Side-chain replacements in a minibinder against a DUF3761 protein

The target was a DUF3761 domain-containing protein from Alphaproteobacteria, possibly a single domain of it: MQEDDHVDPQNPALKNSPKAASVEEKMAAPADNGVCYWNDKKYSDGATVCDAGRRHKCWSGKWVDIGNC

The starting binder had 82 residues: MSERERRVRRKIESMFEIMGDLVKSIKEEAREKGEELSEEDRERIRRIERVARNRFRMLAKQIPGVGEEFFERRAREILKRN

Predicted complex (target, then binder):
């Protein structure tokens, strides 16, 4: 489950879910049907992407930076 | 087990998963630099645990048989593993 979808940097003209900024946001209560967008592509909760060497995990509608990829 | 209870248990497990991911990221960054965990890194880990505990308490109220001992055991495993 560590296989990432390698992605381009976020383009503000495309649909992108926000990145979590605080520990409280990163640990937000899970949404029942949470999804995230990265450059118009839809990902489900738990999915990861690799952007410029950083792994982001979709969690409760936000991207959570969880380390190097 | 009810559908509601099943959803809450999944939320608890997902919370521990995110907690583990965040702690692992901090430890991996230090390891990649060839450094021990700094006091700042340890404070970050303690904050993650504190927030996780608060989230756990709110979720655990909704199902029977899940208490502080369960949290302590799972948190300890995560902190040691990563």
């Amino acid at each position: 489950m560590q296989e990432d979808d390698h992605v381009d940097p976020q383009n503000p003209a495309l649909k992108n879910s926000p990145k979590a900024a605080s520990v409280e946001e990163k640990m937000a209560a899970p949404a029942d049907n949470g999804v995230c967008y990265w450059n118009d592509k839809k990902y489900s909760d738990g999915a990861t992407v690799c952007d410029a060497g950083r792994r982001h995990k979709c969690w409760s509608g936000k991207w959570v930076d969880i380390g190097n990829c | 087990m009810s559908e509601r209870e099943r959803r809450v248990r999944r939320k608890i497990e997902s919370m521990f998963e995110i907690m583990g991911d965040l702690v692992k990221s901090i430890k991996e960054e230090a390891r990649e630099k060839g450094e021990e965990l700094s006091e700042e890194d340890r404070e970050r880990i303690r904050r993650i645990e504190r927030v996780a505990r608060n989230r756990f308490r709110m979720l655990a109220k909704q199902i029977p048989g899940v208490g502080e001992e369960f949290f302590e055991r799972r948190a300890r495993e995560i902190l040691k593993r990563n």

The site comprised a target helix (V23, E24, K26), the loop after it (M27 to D32), and strands carrying R54, K57, W59, V64 and I66, with N68 just beyond. The binder lay against it with its first two helices. All structures and binding changes here were computed predictions, not measurements. Below, residues belong to the binder unless assigned to the target, and the baseline is the best design up to that point.

The first variant was L22→R + E32→D + R55→Q. L22 had rested against target K26 and M27, E32 had hydrogen-bonded to target N68, and R55 to the backbone of target E24 and M27. Relative to the baseline, these replacements greatly weakened the predicted association. No reliable binding arrangement emerged, so the cause was uncertain, though putting a charge beside target K26 was a plausible one.

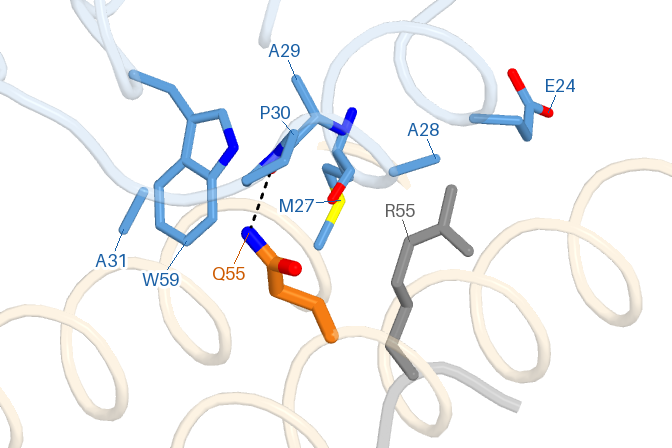
R55→Q, with the old side chain gray and the new one orange, near target E24, M27 and A28 in blue. In every panel, a dashed line is a polar contact in that particular model; only those that persist from model to model count as bonds in the text.

V51→I + A52→V enlarged two residues on helix 2. V51 had touched target V23, E24 and M27, while A52 only grazed that methionine. Modelled in complex, this variant was seemingly a weaker binder. I51 kept its partners and V52 met target M27, but R47 and I48 stopped packing against target V23, and R55 lost its bond to target E24. The added bulk may have propped the helices apart.

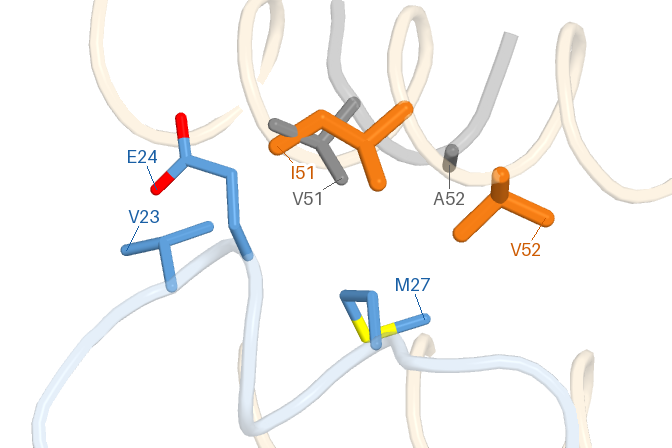
V51→I + A52→V beside target V23, E24 and M27.

Next came K11→M + S14→V + R47→V. K11 had contacted target P30 and paired with target D32, S14 lay against target W59, and R47 contacted target V23 and paired with target E24. The combination was about neutral for predicted affinity, and the baseline stayed. M11 touched target P30 and A31, V14 remained on target W59, and V47 had no lasting contact. New packing elsewhere, including E17 against target W59, may have offset the two lost salt bridges.

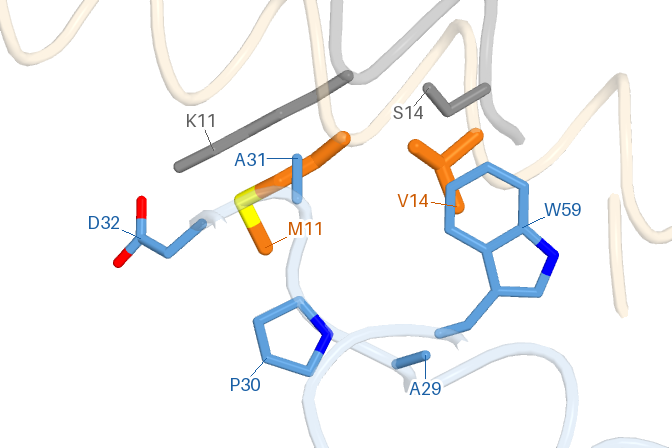
K11→M + S14→V near target P30, A31, D32 and W59.

In I18→A + A52→V, the old isoleucine had spanned target M27 and W59, and A52 had brushed target M27. In silico, affinity declined steeply, and the binder could not be placed reliably. The earlier variant containing V52 had still docked, which suggested that removing hydrophobic bulk at position 18 was costly.

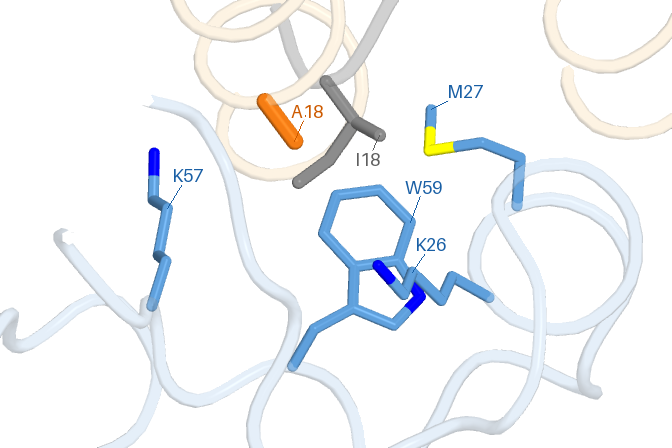
I18→A beside target M27 and W59.

I18→L + R55→Q changed that same isoleucine and the arginine bonded to the backbone of target E24 and M27. Predicted binding moved upward, and this became the baseline. L18 still spanned target M27 and W59, while Q55 hydrogen-bonded to the backbone of target M27 and A28. Leucine's different branching may have fitted better, or glutamine's amide may have suited the loop backbone; the two effects were not separated.

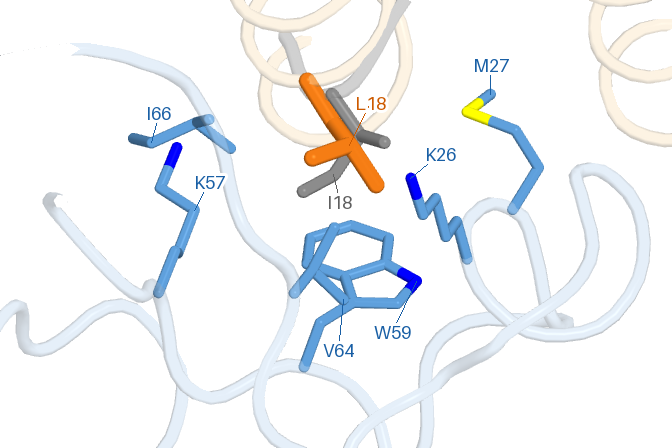
I18→L among target M27, W59, V64 and I66.

K11→M + L22→S + A52→R altered the lysine at target P30 and D32, the leucine on target K26 and M27, and the alanine at the edge of target M27. Following these replacements, computed binding was sharply reduced, with no dependable complex. M11 had appeared in a neutral variant, so suspicion fell on surrounding the target's nonpolar methionine with serine and arginine.

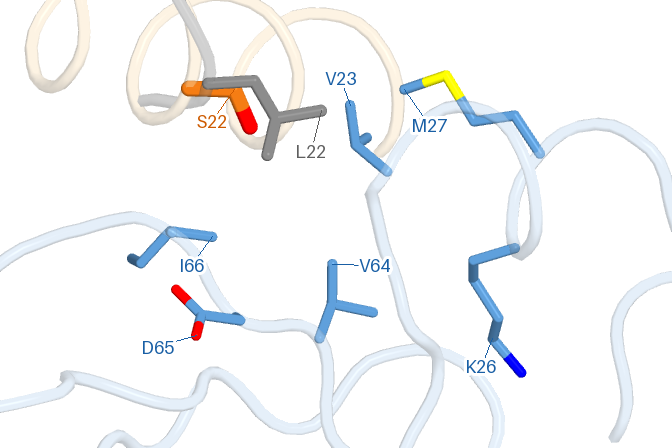
L22→S near target K26, M27 and V64.

L22→H + Q55→L replaced the leucine against target K26 and M27 and the glutamine bonded to the target loop. The pair left the predicted association far weaker than the baseline's, and the binder's position was unresolved. Histidine is more polar than leucine, and a leucine side chain cannot hydrogen-bond, so either could have hurt.

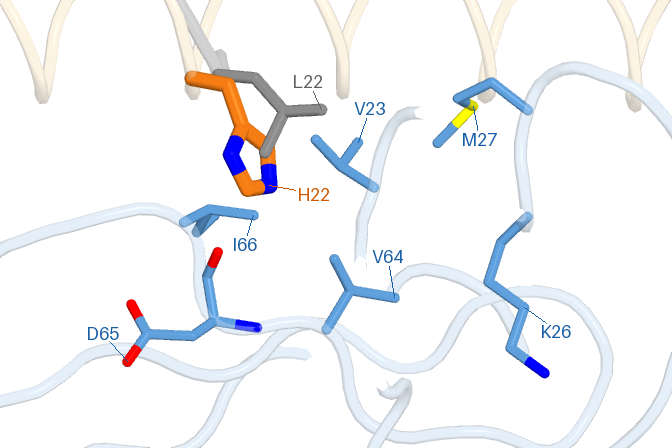
L22→H beside target K26, M27 and I66.

With L18→I + D21→E, the outgoing leucine had touched target M27 and W59, and the aspartate had paired with target K57 while leaning on target I66. The modelled variant appeared to bind more weakly. I18 kept both partners and M19 reached target M27, but E21 made no salt bridge and I48 left target V23. This hinted that leucine was the better shape at position 18.

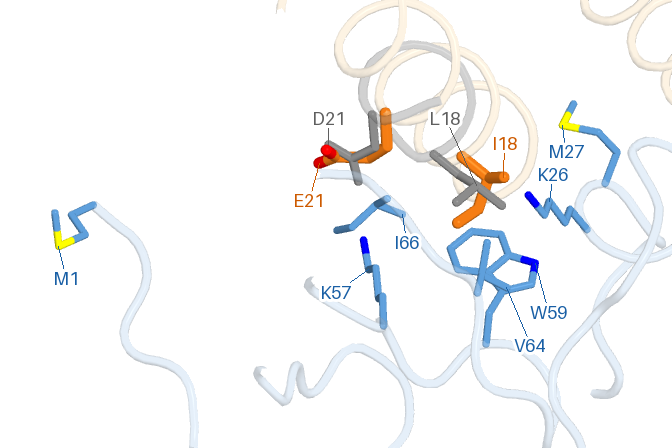
L18→I + D21→E with target M27, K57, W59 and I66.

S14→A + R44→F replaced a serine against target W59 and an arginine close to the like charge of target K26. Together they enhanced predicted affinity and were carried forward. A14 stayed on the target tryptophan, F44 took over from I48 against target V23, and Q55 gained contact with target A29. Exchanging charge repulsion for nonpolar packing probably helped, although alanine, which favors helices, could also have contributed.

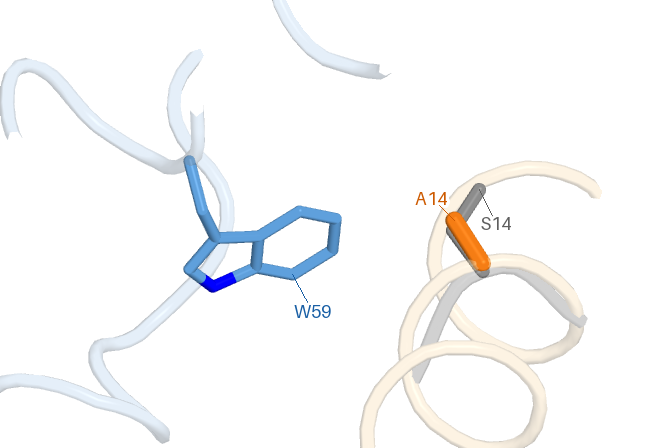
S14→A beside target W59.

L18→F + D21→R changed the residue spanning target M27 and W59 and the acid paired with target K57. Computed affinity fell far below the baseline, and no trustworthy arrangement was found. Arginine would face a like charge, and the phenylalanine ring may have been too large.

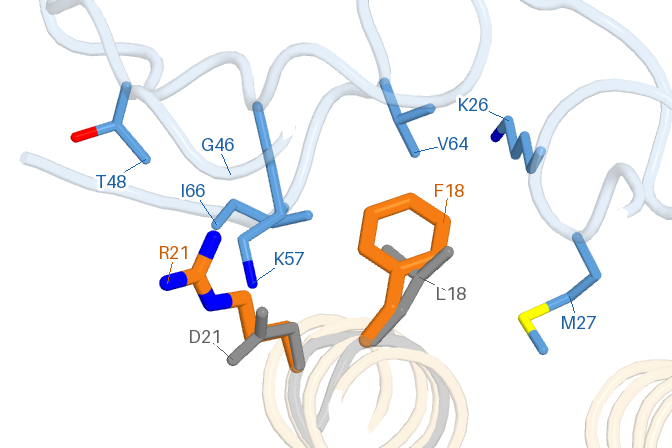
L18→F + D21→R overlaid on the earlier design's pose, near target M27, K57 and I66.

In L18→V + M19→F, L18 had contacted target M27 and W59, while M19 only skimmed target M27. Predicted binding went steeply downward. Both new residues kept the same partners, but K11 lost its salt bridge to target D32 and L59 left target P30. The local contacts did not explain so large a drop; perhaps the shorter valine let the binder shift.

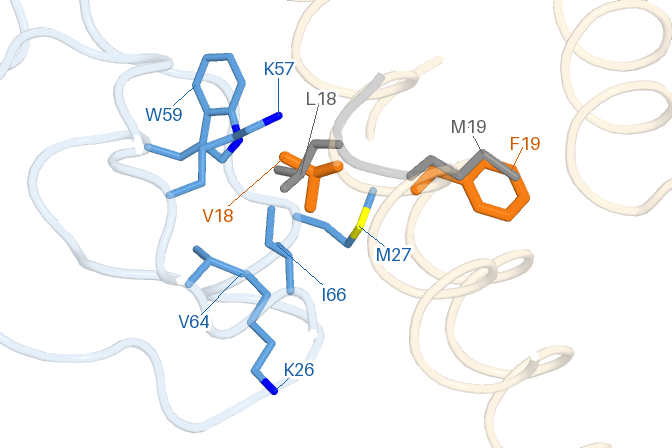
L18→V + M19→F near target K26, M27 and W59.

L22→I + E32→L replaced the leucine on target K26 and M27 and the glutamate bonded to target N68. Afterward, modelled binding was greatly reduced. I22 only grazed target K26, M27 and V64, and L32 hardly reached target N68. New contacts from L18 to target V64 and I48 to target V23 apparently could not offset the looser packing and missing hydrogen bond.

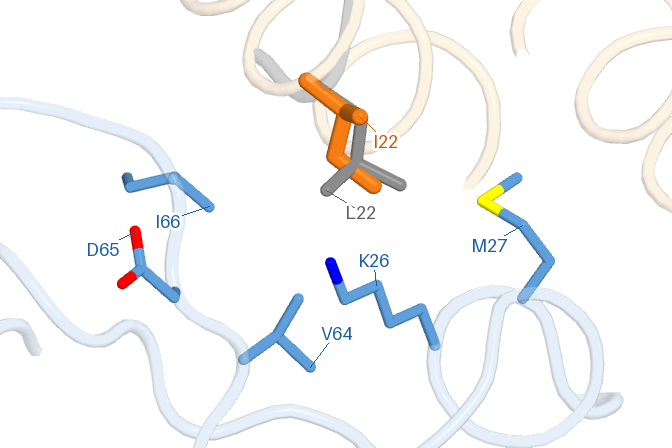
L22→I beside target K26, M27 and V64.

M19→D + D21→S changed the methionine bordering target M27 and the aspartate at target K57 and I66. Compared with the baseline, this severely weakened the predicted association, leaving no reliable complex. The likely costs were a charge near a hydrophobic patch and the loss of a salt bridge.

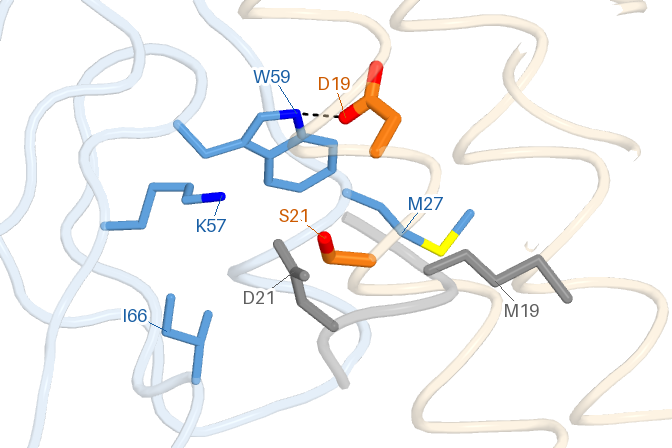
M19→D + D21→S near target M27, K57 and I66.

In D21→T + S25→L + F44→W, D21 had paired with target K57, both D21 and S25 had touched target I66, and F44 had covered target V23. When modelled, this looked like a much weaker binder, with no settled placement. Losing the acid, crowding by the two larger residues, or both could have been responsible.

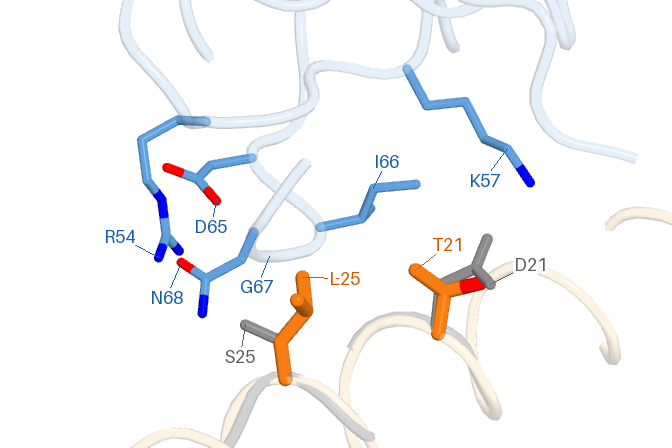
D21→T + S25→L overlaid on the earlier design's pose, near target R54, K57 and I66.

D21→E + V51→A + R81→A replaced the aspartate at target K57 and I66, the valine against target V23, E24 and M27, and a helix 3 arginine without a regular target partner. The set enhanced predicted affinity and became the baseline. This time E21 kept both salt bridge and packing, A51 touched only target M27, Q55 gained packing against target A28, and S25 left target I66. A smaller residue at 51 may have let helix 2 settle closer, while E21 may have depended on its surroundings, which now included L18.

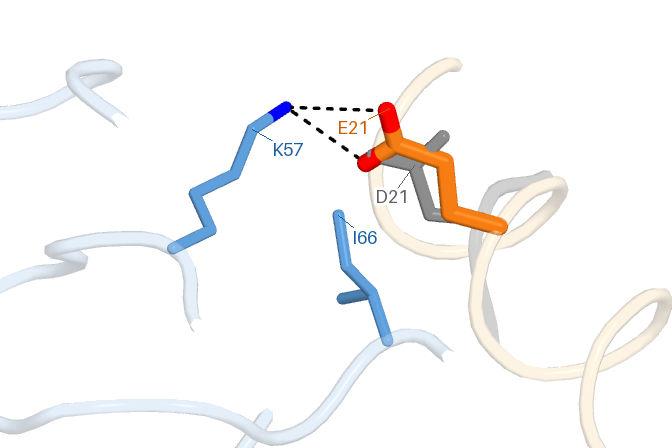
D21→E beside target K57 and I66.

E21→D + F44→Y shortened the acid at target K57 and I66 and added a hydroxyl to the ring on target V23. In silico, affinity declined relative to the baseline. Both kept their contacts, and Y44 added a hydrogen bond to target K26, but I48 lost target M27. Possibly that packing, or glutamate's longer reach, was worth more than the new bond.

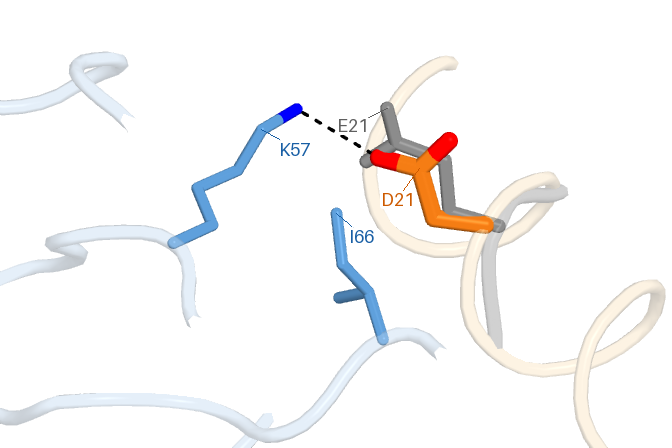
E21→D beside target K57 and I66.

The best design, predicted to bind far better than the start, carried S14→A + I18→L + D21→E + R44→F + V51→A + R55→Q + R81→A: MSERERRVRRKIEAMFELMGELVKSIKEEAREKGEELSEEDREFIRRIERAARNQFRMLAKQIPGVGEEFFERRAREILKAN

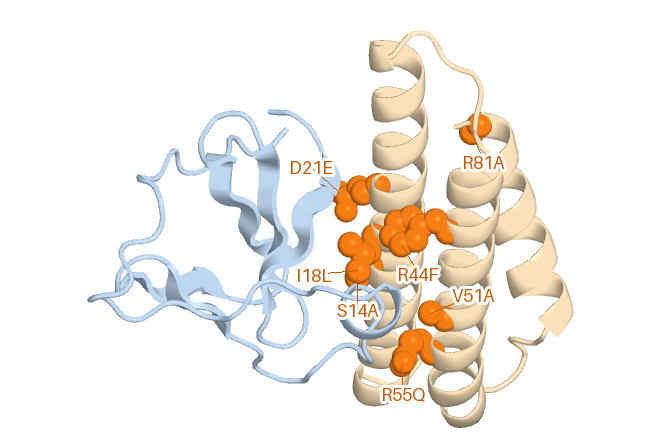
The final complex, with the target pale blue, the binder pale orange and side chains that differ from the start as orange spheres.

Overall, the predictions favored a closely fitted nonpolar surface around target M27 and W59, although every replacement came with others, so individual preferences remained inferences. Leucines at 18 and 22 formed its center, supported by small residues at 14, 51 and 52 and by phenylalanine at 44 against target V23. Around that center, they favored an acid at 21 facing target K57, glutamate in the final setting, and glutamine at 55 bonding to the target loop backbone. E17 and E32 kept their polar links to target K57 and N68, while the salt bridges from K11 and R47 seemed more negotiable.

The predictions argued against polar or charged side chains pressed onto target M27, any other size or branching tried at 18 and 22, extra bulk at 51 and 52, and positive charge facing target K26 or K57.